A lysine at the tip of a hairpin, the customary attachment point for biotin, is the most distinctive residue of this site on the biotin carboxyl carrier protein of acetyl-CoA carboxylase from Prauserella. Around it lie strands bearing aromatic and aliphatic side chains, and a loop rich in proline.

The target sequence, which may be one domain of the protein, is: MATIKATMPGVFYRCPSPGAEPYVAEGSDVSEGQTIALIEVMKTFNEVKAEVSGTVTKFLIADGDEVSMGQDIMEVDGA

The starting binder, a nanobody, is: QVQLVESGGGLVQAGDSLRLSCAASGRTGDTKEMGWFRQAPGKERERVASIILMIDDTDYADSVKGRFTISRDNAKRTLYLQMNTLKPEDTAVYYCAAETIGGEEYWGQGTQVTVSS

The two are predicted to dock like this:
Amino acid sequence: MATIKATMPGVFYRCPSPGAEPYVAEGSDVSEGQTIALIEVMKTFNEVKAEVSGTVTKFLIADGDEVSMGQDIMEVDGA
Amino acid sequence: QVQLVESGGGLVQAGDSLRLSCAASGRTGDTKEMGWFRQAPGKERERVASIILMIDDTDYADSVKGRFTISRDNAKRTLYLQMNTLKPEDTAVYYCAAETIGGEEYWGQGTQVTVSS
């Protein structure tokens, strides 16, 4: 089991737009380099990329919540 | 592909109000920002109003502040521009535009607004 961490502080979003489907769902596969979330900093929306491949088991942060640099945002189980 | 269709333009008199609508269809799920732009003959296209959808952050050109209001209905996937106290200088083709998270831009065909004195 590994975690993906926030690469910057900001406001966390799983979806690219209000009401849209999340980039990834719990139980689905992710590949290294795949966009999994956004972090908003001063009206700029920054993509968060998976650093590992595997199966998403759990999101640790809710939409609209603040994150700190290095904070765990998602758990990934080995592929 | 996002498709944007404006409606609600027309010929009105100075002081009148008009509401523009922009219906969005297609793959709209990654839209970051939408806005209204206008272009008068012989002039450059200028931004009128915009909204960042995720955070409801609106911005307006100085020339329309206090008179125009941008709004949206997410359920109908429709963007609105309420234009009050219209002036002859507001005469232009009004365009709806959208920008995705990835930076792609989509534009409507435009709707003519003509304000006579």

Both chains are numbered sequentially, without an antibody numbering scheme. All structures and binding effects here are computed predictions, and none is an experimental measurement. Each step makes its swaps in the incumbent, the best binder so far, and is judged against it.

Q: The first step swaps D to N at position 30 in CDR1 and I to V at position 101 in CDR3. D30 grazes target P16, while I101 packs against target L38 and F45. What follows?

A: The pair is predicted to impair binding severely, and no reliable pose emerges. Valine may be too short for that hydrophobic patch, but the lost charge at position 30 could also matter.

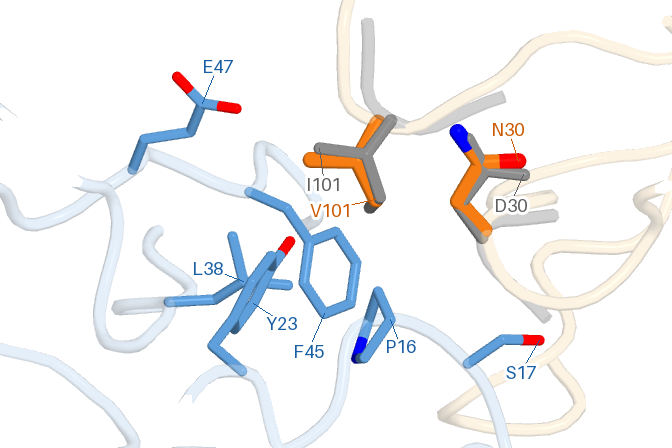
The swaps at positions 30 (D to N) and 101 (I to V) near target P16, L38 and F45, with old side chains gray, new ones orange and target residues blue. Each close-up shows one of several predicted models, with close polar atoms joined by dashes; the text goes by what most predictions agree on, which may be fewer bonds.

Q: In CDR2, I52 rests on target K43 and F45, and D57 packs and forms a salt bridge with K43. What about I to L at position 52 with D to A at position 57?

A: Affinity is expected to fall sharply, with the binder's placement uncertain. Alanine cannot pair with lysine's positive charge, a plausible cost, though leucine's different branching may contribute.

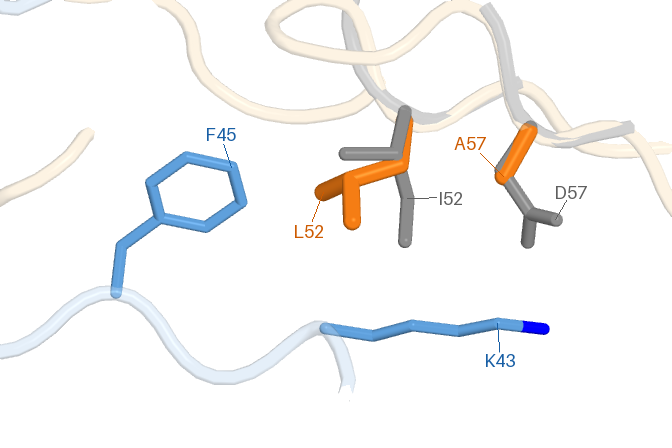
I to L at position 52 and D to A at position 57, beside target K43 and F45.

Q: Next come G to R at position 29 and I to V at position 52. G29 only brushes target P16, S17 and A20, and I52 lies against K43 and F45. How does this fare?

A: It comes out behind in the prediction. R29 packs on target P16 and hydrogen-bonds to S17 and E21 through backbone atoms, but V52 keeps only F45. Binder T31 also loses its bond to S17, and binder I101 leaves F45. These losses may outweigh the arginine's gains.

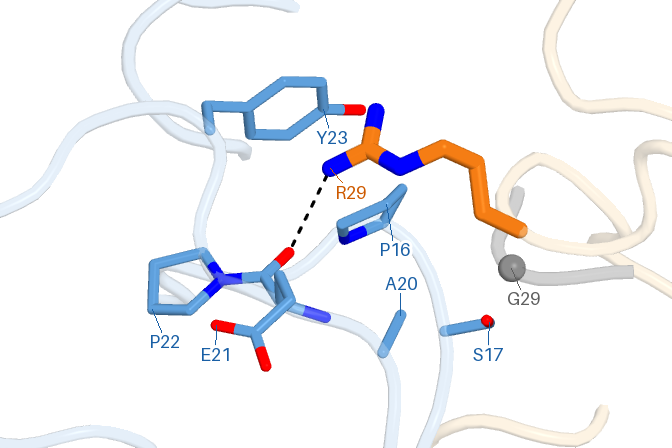
G to R at position 29, with target P16, S17, A20 and E21.

Q: Binder T31 makes a backbone hydrogen bond to target S17, and binder D57 pairs with K43. What do T to M at position 31 and D to E at position 57 do?

A: They are predicted to diminish binding. M31 retains the hydrogen bond and E57 retains both packing and salt bridge, so the contacts do not explain the decline.

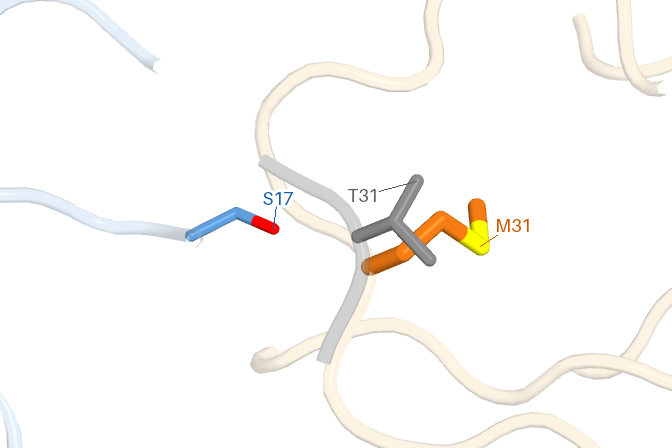
T to M at position 31, next to target S17.

Q: This step combines G to R at position 29 with D to Y at position 30. Both old residues skim target P16, and G29 also skims S17 and A20. What is the result?

A: The combination is predicted to improve binding and becomes the incumbent. R29 packs on target P16, makes a backbone hydrogen bond with S17 and bonds to the backbone of E21 and P22. Y30 packs on P16 and Y23, while binder T31 gives up its bond to S17. Arginine's long reach and hydrogen-bond donors probably suit the loop's exposed carbonyls, and aromatic rings generally sit well on proline.

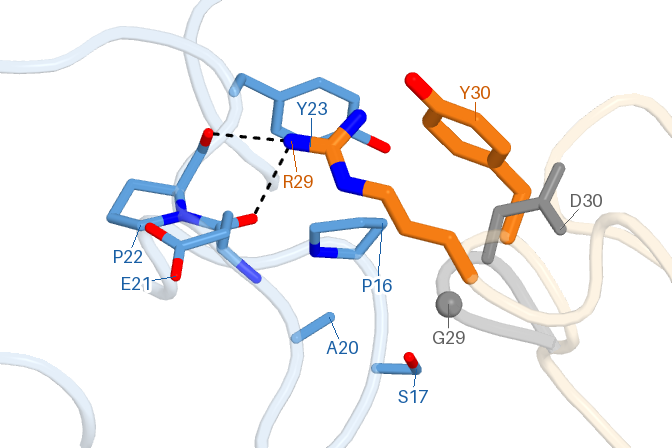
G to R at position 29 and D to Y at position 30, along target P16, S17, E21, P22 and Y23.

Q: Binder K32 leans on target F45, and binder I101 now touches L38 and E47. How do K to D at position 32 and I to V at position 101 compare?

A: They are predicted to be strongly deleterious, and the complex cannot be modelled with confidence. Both swaps remove hydrocarbon, which may leave the hydrophobic strand surface poorly covered.

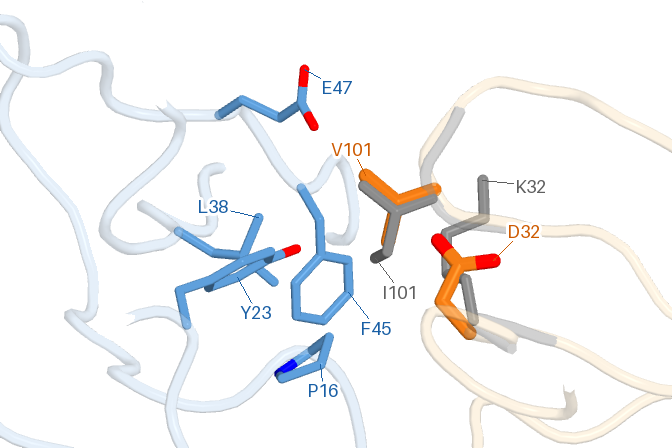
K to D at position 32 and I to V at position 101, near target L38, F45 and E47.

Q: What of L to I at position 53, where leucine sits on target P18, with I to V at position 101, where isoleucine meets L38 and E47?

A: This variant falls far behind in the prediction and lacks a trustworthy pose. Every pairing with V101 has fared badly, which casts suspicion on the shorter side chain, though it is never tested alone.

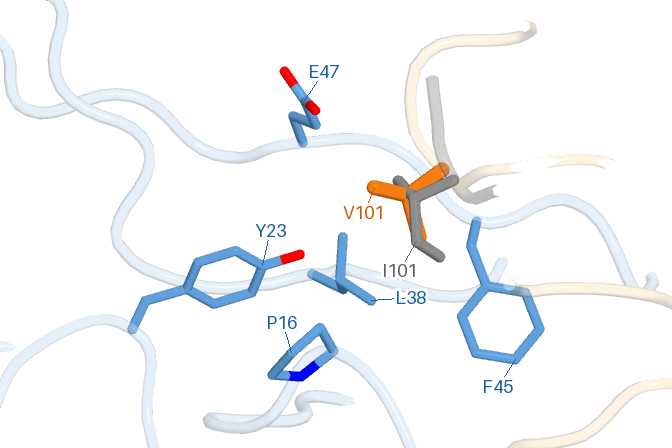
I to V at position 101, near target L38, F45 and E47.

Q: Binder Y30 covers target P16 and Y23, and binder M54 nestles among Y13, P16, S17, P18 and F45. What happens with Y to W at position 30 and M to L at position 54?

A: The swaps are expected to reduce affinity greatly, leaving no dependable pose. Tryptophan may be too bulky for its spot, but this step cannot separate the two changes.

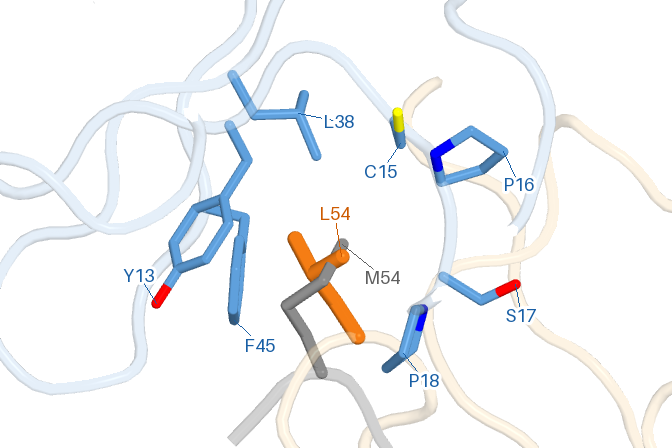
M to L at position 54, among target Y13, P16, P18 and F45.

Q: Now take Y to H at position 30 and L to R at position 53. Y30 packs on target P16 and Y23, and L53 on P18. Which way does it go?

A: Binding is predicted to suffer heavily, and the binder finds no convincing position. Both replacements are more polar, which probably suits the nonpolar proline rings poorly.

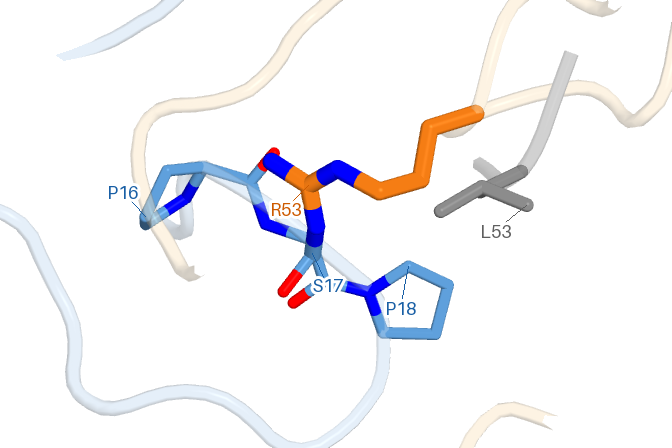
L to R at position 53, by target P16, S17 and P18.

Q: Binder R29 packs on target P16 and hydrogen-bonds along S17, E21 and P22, while binder D57 pairs with K43. What do R to Y at position 29 and D to W at position 57 bring?

A: They are predicted to impair binding drastically, with the pose left in doubt. Neither ring carries the charge it replaces, so polar anchors on both sides of the site are probably weakened together.

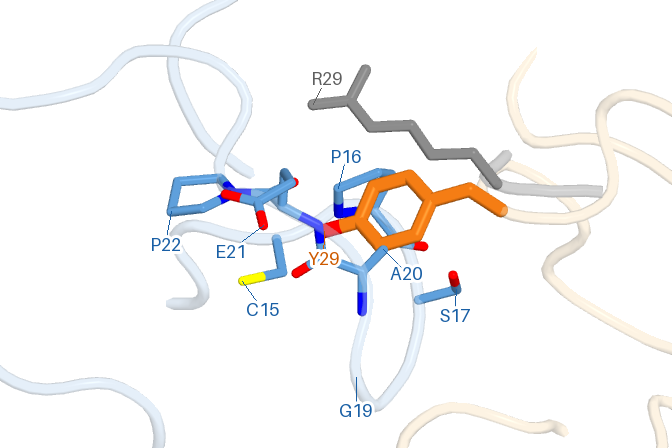
R to Y at position 29, beside target P16, S17, E21 and P22.

Q: The next step swaps Y to F at position 30 and I to L at position 55. Y30 lies on target P16 and Y23, and I55 makes only glancing contact with Y13, K43 and F45. How does it do?

A: It is expected to enhance affinity, and both swaps carry forward. F30 keeps the same partners without a hydroxyl, while L55 packs on target E40, K43 and F45. Leucine branches farther from the backbone and may reach this surface more easily, although either swap could supply the gain.

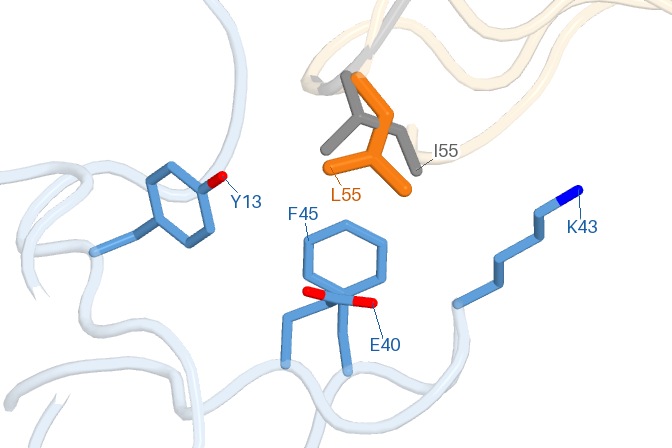
I to L at position 55, with target Y13, E40, K43 and F45.

Q: Binder F30 touches target P16 and Y23, and binder M54 touches Y13, P16, S17, P18 and F45. What about F to Y at position 30 with M to L at position 54?

A: The pair is predicted to be neutral, so the incumbent stays. Both residues keep their partners. Binder L55 gains target Y13, and binder D57 stops packing on K43. Leucine seems acceptable at 54, which points to tryptophan as the likelier problem in the earlier pairing.

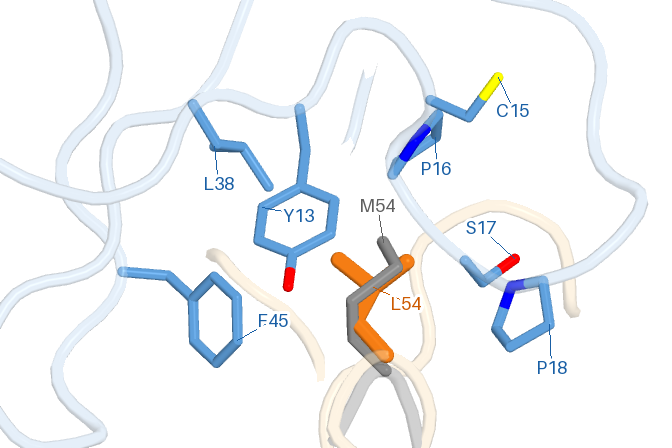
M to L at position 54, surrounded by target Y13, P16, S17, P18 and F45.

Q: Binder T31 now lightly touches target P16 and S17, and binder I101 packs on L38 and F45. What follows from T to V at position 31 and I to F at position 101?

A: The variant comes out far behind in the prediction. V31 has no lasting contact, and F101 adds target E47. Elsewhere, binder R29 trades its bond with S17 for one with Y23, binder F30 leaves P16 and picks up T35, and binder L53 loses P18. The larger ring may push the binder out of register with the proline loop.

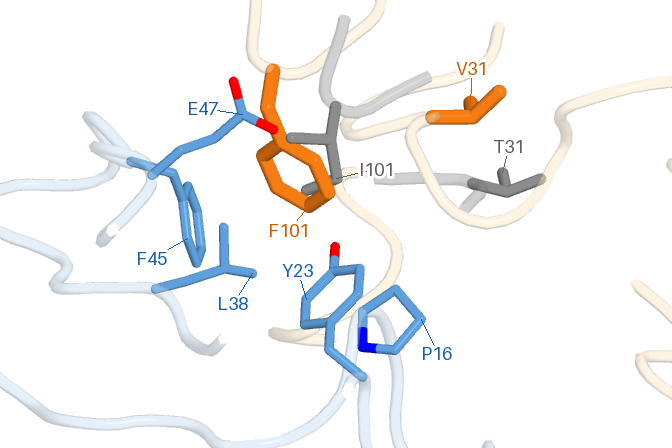
T to V at position 31 and I to F at position 101, with target P16, L38, F45 and E47.

Q: Consider M to L at position 54 with I to L at position 101. M54 sits among target Y13, P16, S17, P18 and F45, and I101 on L38 and F45. What is the outcome?

A: The swaps are predicted to boost binding, giving a new incumbent. L54 keeps methionine's partners, and L101 adds target P16. Again binder L55 gains Y13 and binder D57 stops packing on K43. Since L54 also appears in the neutral step, L101 bridging strand and loop is the likelier source of the gain.

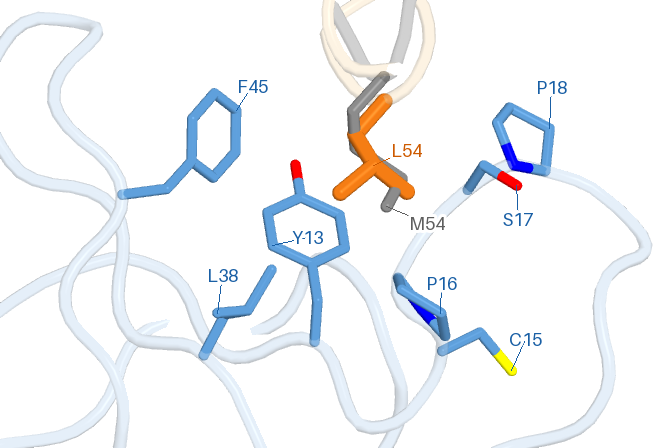
M to L at position 54, amid target Y13, P16, P18, L38 and F45.

Q: Binder F30 rests on target P16 and Y23, and binder L54 is ringed by Y13, P16, S17, P18 and F45. How do F to L at position 30 and L to Y at position 54 fare?

A: They are predicted to be highly deleterious, and no credible pose forms. Position 30 loses its flat ring, while tyrosine may overfill the space at 54.

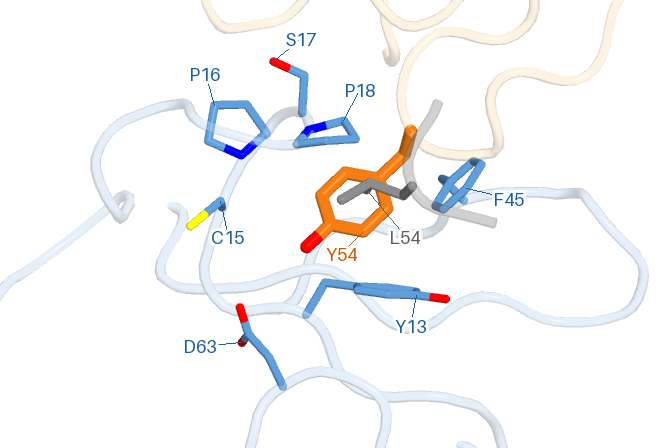
L to Y at position 54, near target Y13, P16, P18 and F45.

Q: Binder R29 packs on target P16, A20 and E21 and hydrogen-bonds to S17, E21 and P22, and binder L53 lies on P18. What do R to G at position 29 and L to M at position 53 do?

A: Affinity is expected to drop steeply. G29 merely brushes the loop, M53 keeps target P18, and binder T31 regains its bond to S17. The missing arginine contacts are the most likely cause.

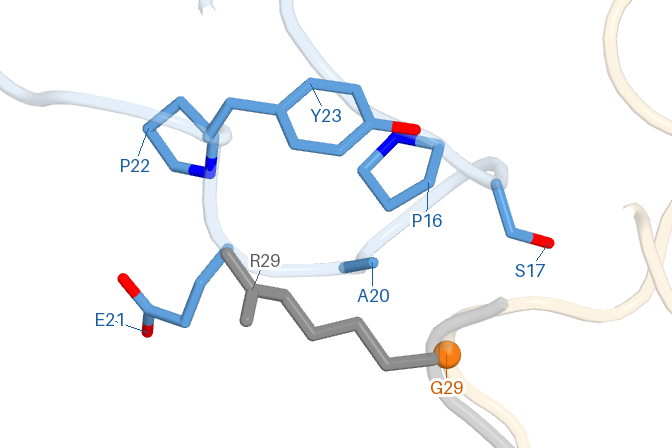
R to G at position 29, along target P16, S17, A20, E21 and P22.

Q: Binder T28 just grazes target S17, while binder R29 spans the loop from P16 to P22. What about T to Y at position 28 with R to Y at position 29?

A: This is predicted to diminish binding greatly. Y28 still only grazes target S17. Y29 keeps the S17 bond and A20 but loses P16, E21 and P22, and binder F30 slips off Y23. Tyrosine apparently cannot reproduce arginine's bonds to the loop backbone.

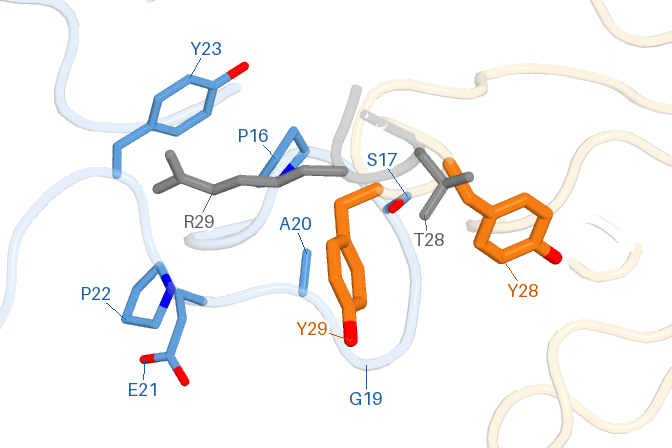
T to Y at position 28 and R to Y at position 29, by target S17, A20, E21 and P22.

Q: Take R to D at position 29 and L to I at position 54. R29 engages target P16, S17, A20, E21 and P22, and L54 packs on Y13, P16, S17, P18 and F45. What results?

A: The pair is predicted to impair binding substantially. D29 holds only target S17 and A20, and I54 loses both prolines. Aspartate's side chain cannot donate hydrogen bonds to carbonyls, and isoleucine's branch near the backbone may fit this hollow poorly.

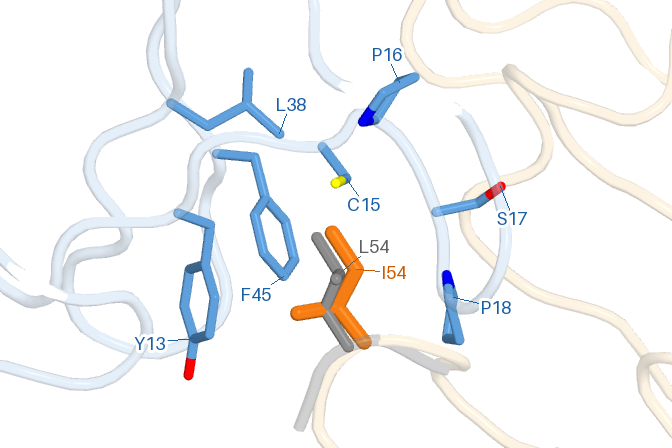
L to I at position 54, with target Y13, P16, S17, P18 and F45.

The best design overall carries R29, F30, L54, L55 and L101. It comes out far ahead of the start in the prediction, with a confidently modelled interface.

Its sequence is: QVQLVESGGGLVQAGDSLRLSCAASGRTRFTKEMGWFRQAPGKERERVASIILLLDDTDYADSVKGRFTISRDNAKRTLYLQMNTLKPEDTAVYYCAAETLGGEEYWGQGTQVTVSS

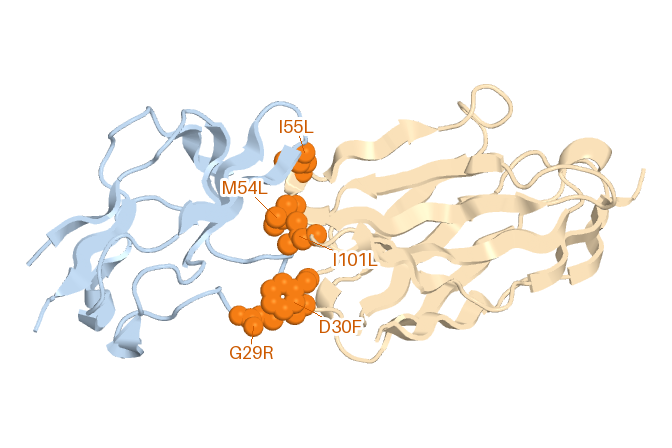
The whole final complex, with the target pale blue, the binder pale orange and side chains that differ from the start as orange spheres.

On the target's proline loop, the predictions favor arginine at binder position 29 to bond with the backbone of E21 and P22, phenylalanine or tyrosine at 30 against P16 and Y23, and leucine at 53 on P18. Over the hydrophobic surface around target Y13, L38 and F45, they favor medium aliphatic side chains: isoleucine at 52, leucine or methionine at 54, and leucine at 55 and 101. Binder K32 adds packing on F45, and binder D57 supplies the salt bridge to target K43.

The predictions disfavor replacing R29 or D57, shortening 52 or 101 to valine, placing aromatic rings at 54 or 101, and putting tryptophan, histidine or leucine at 30. Because every swap is tested alongside another, these preferences remain inferences from pairs.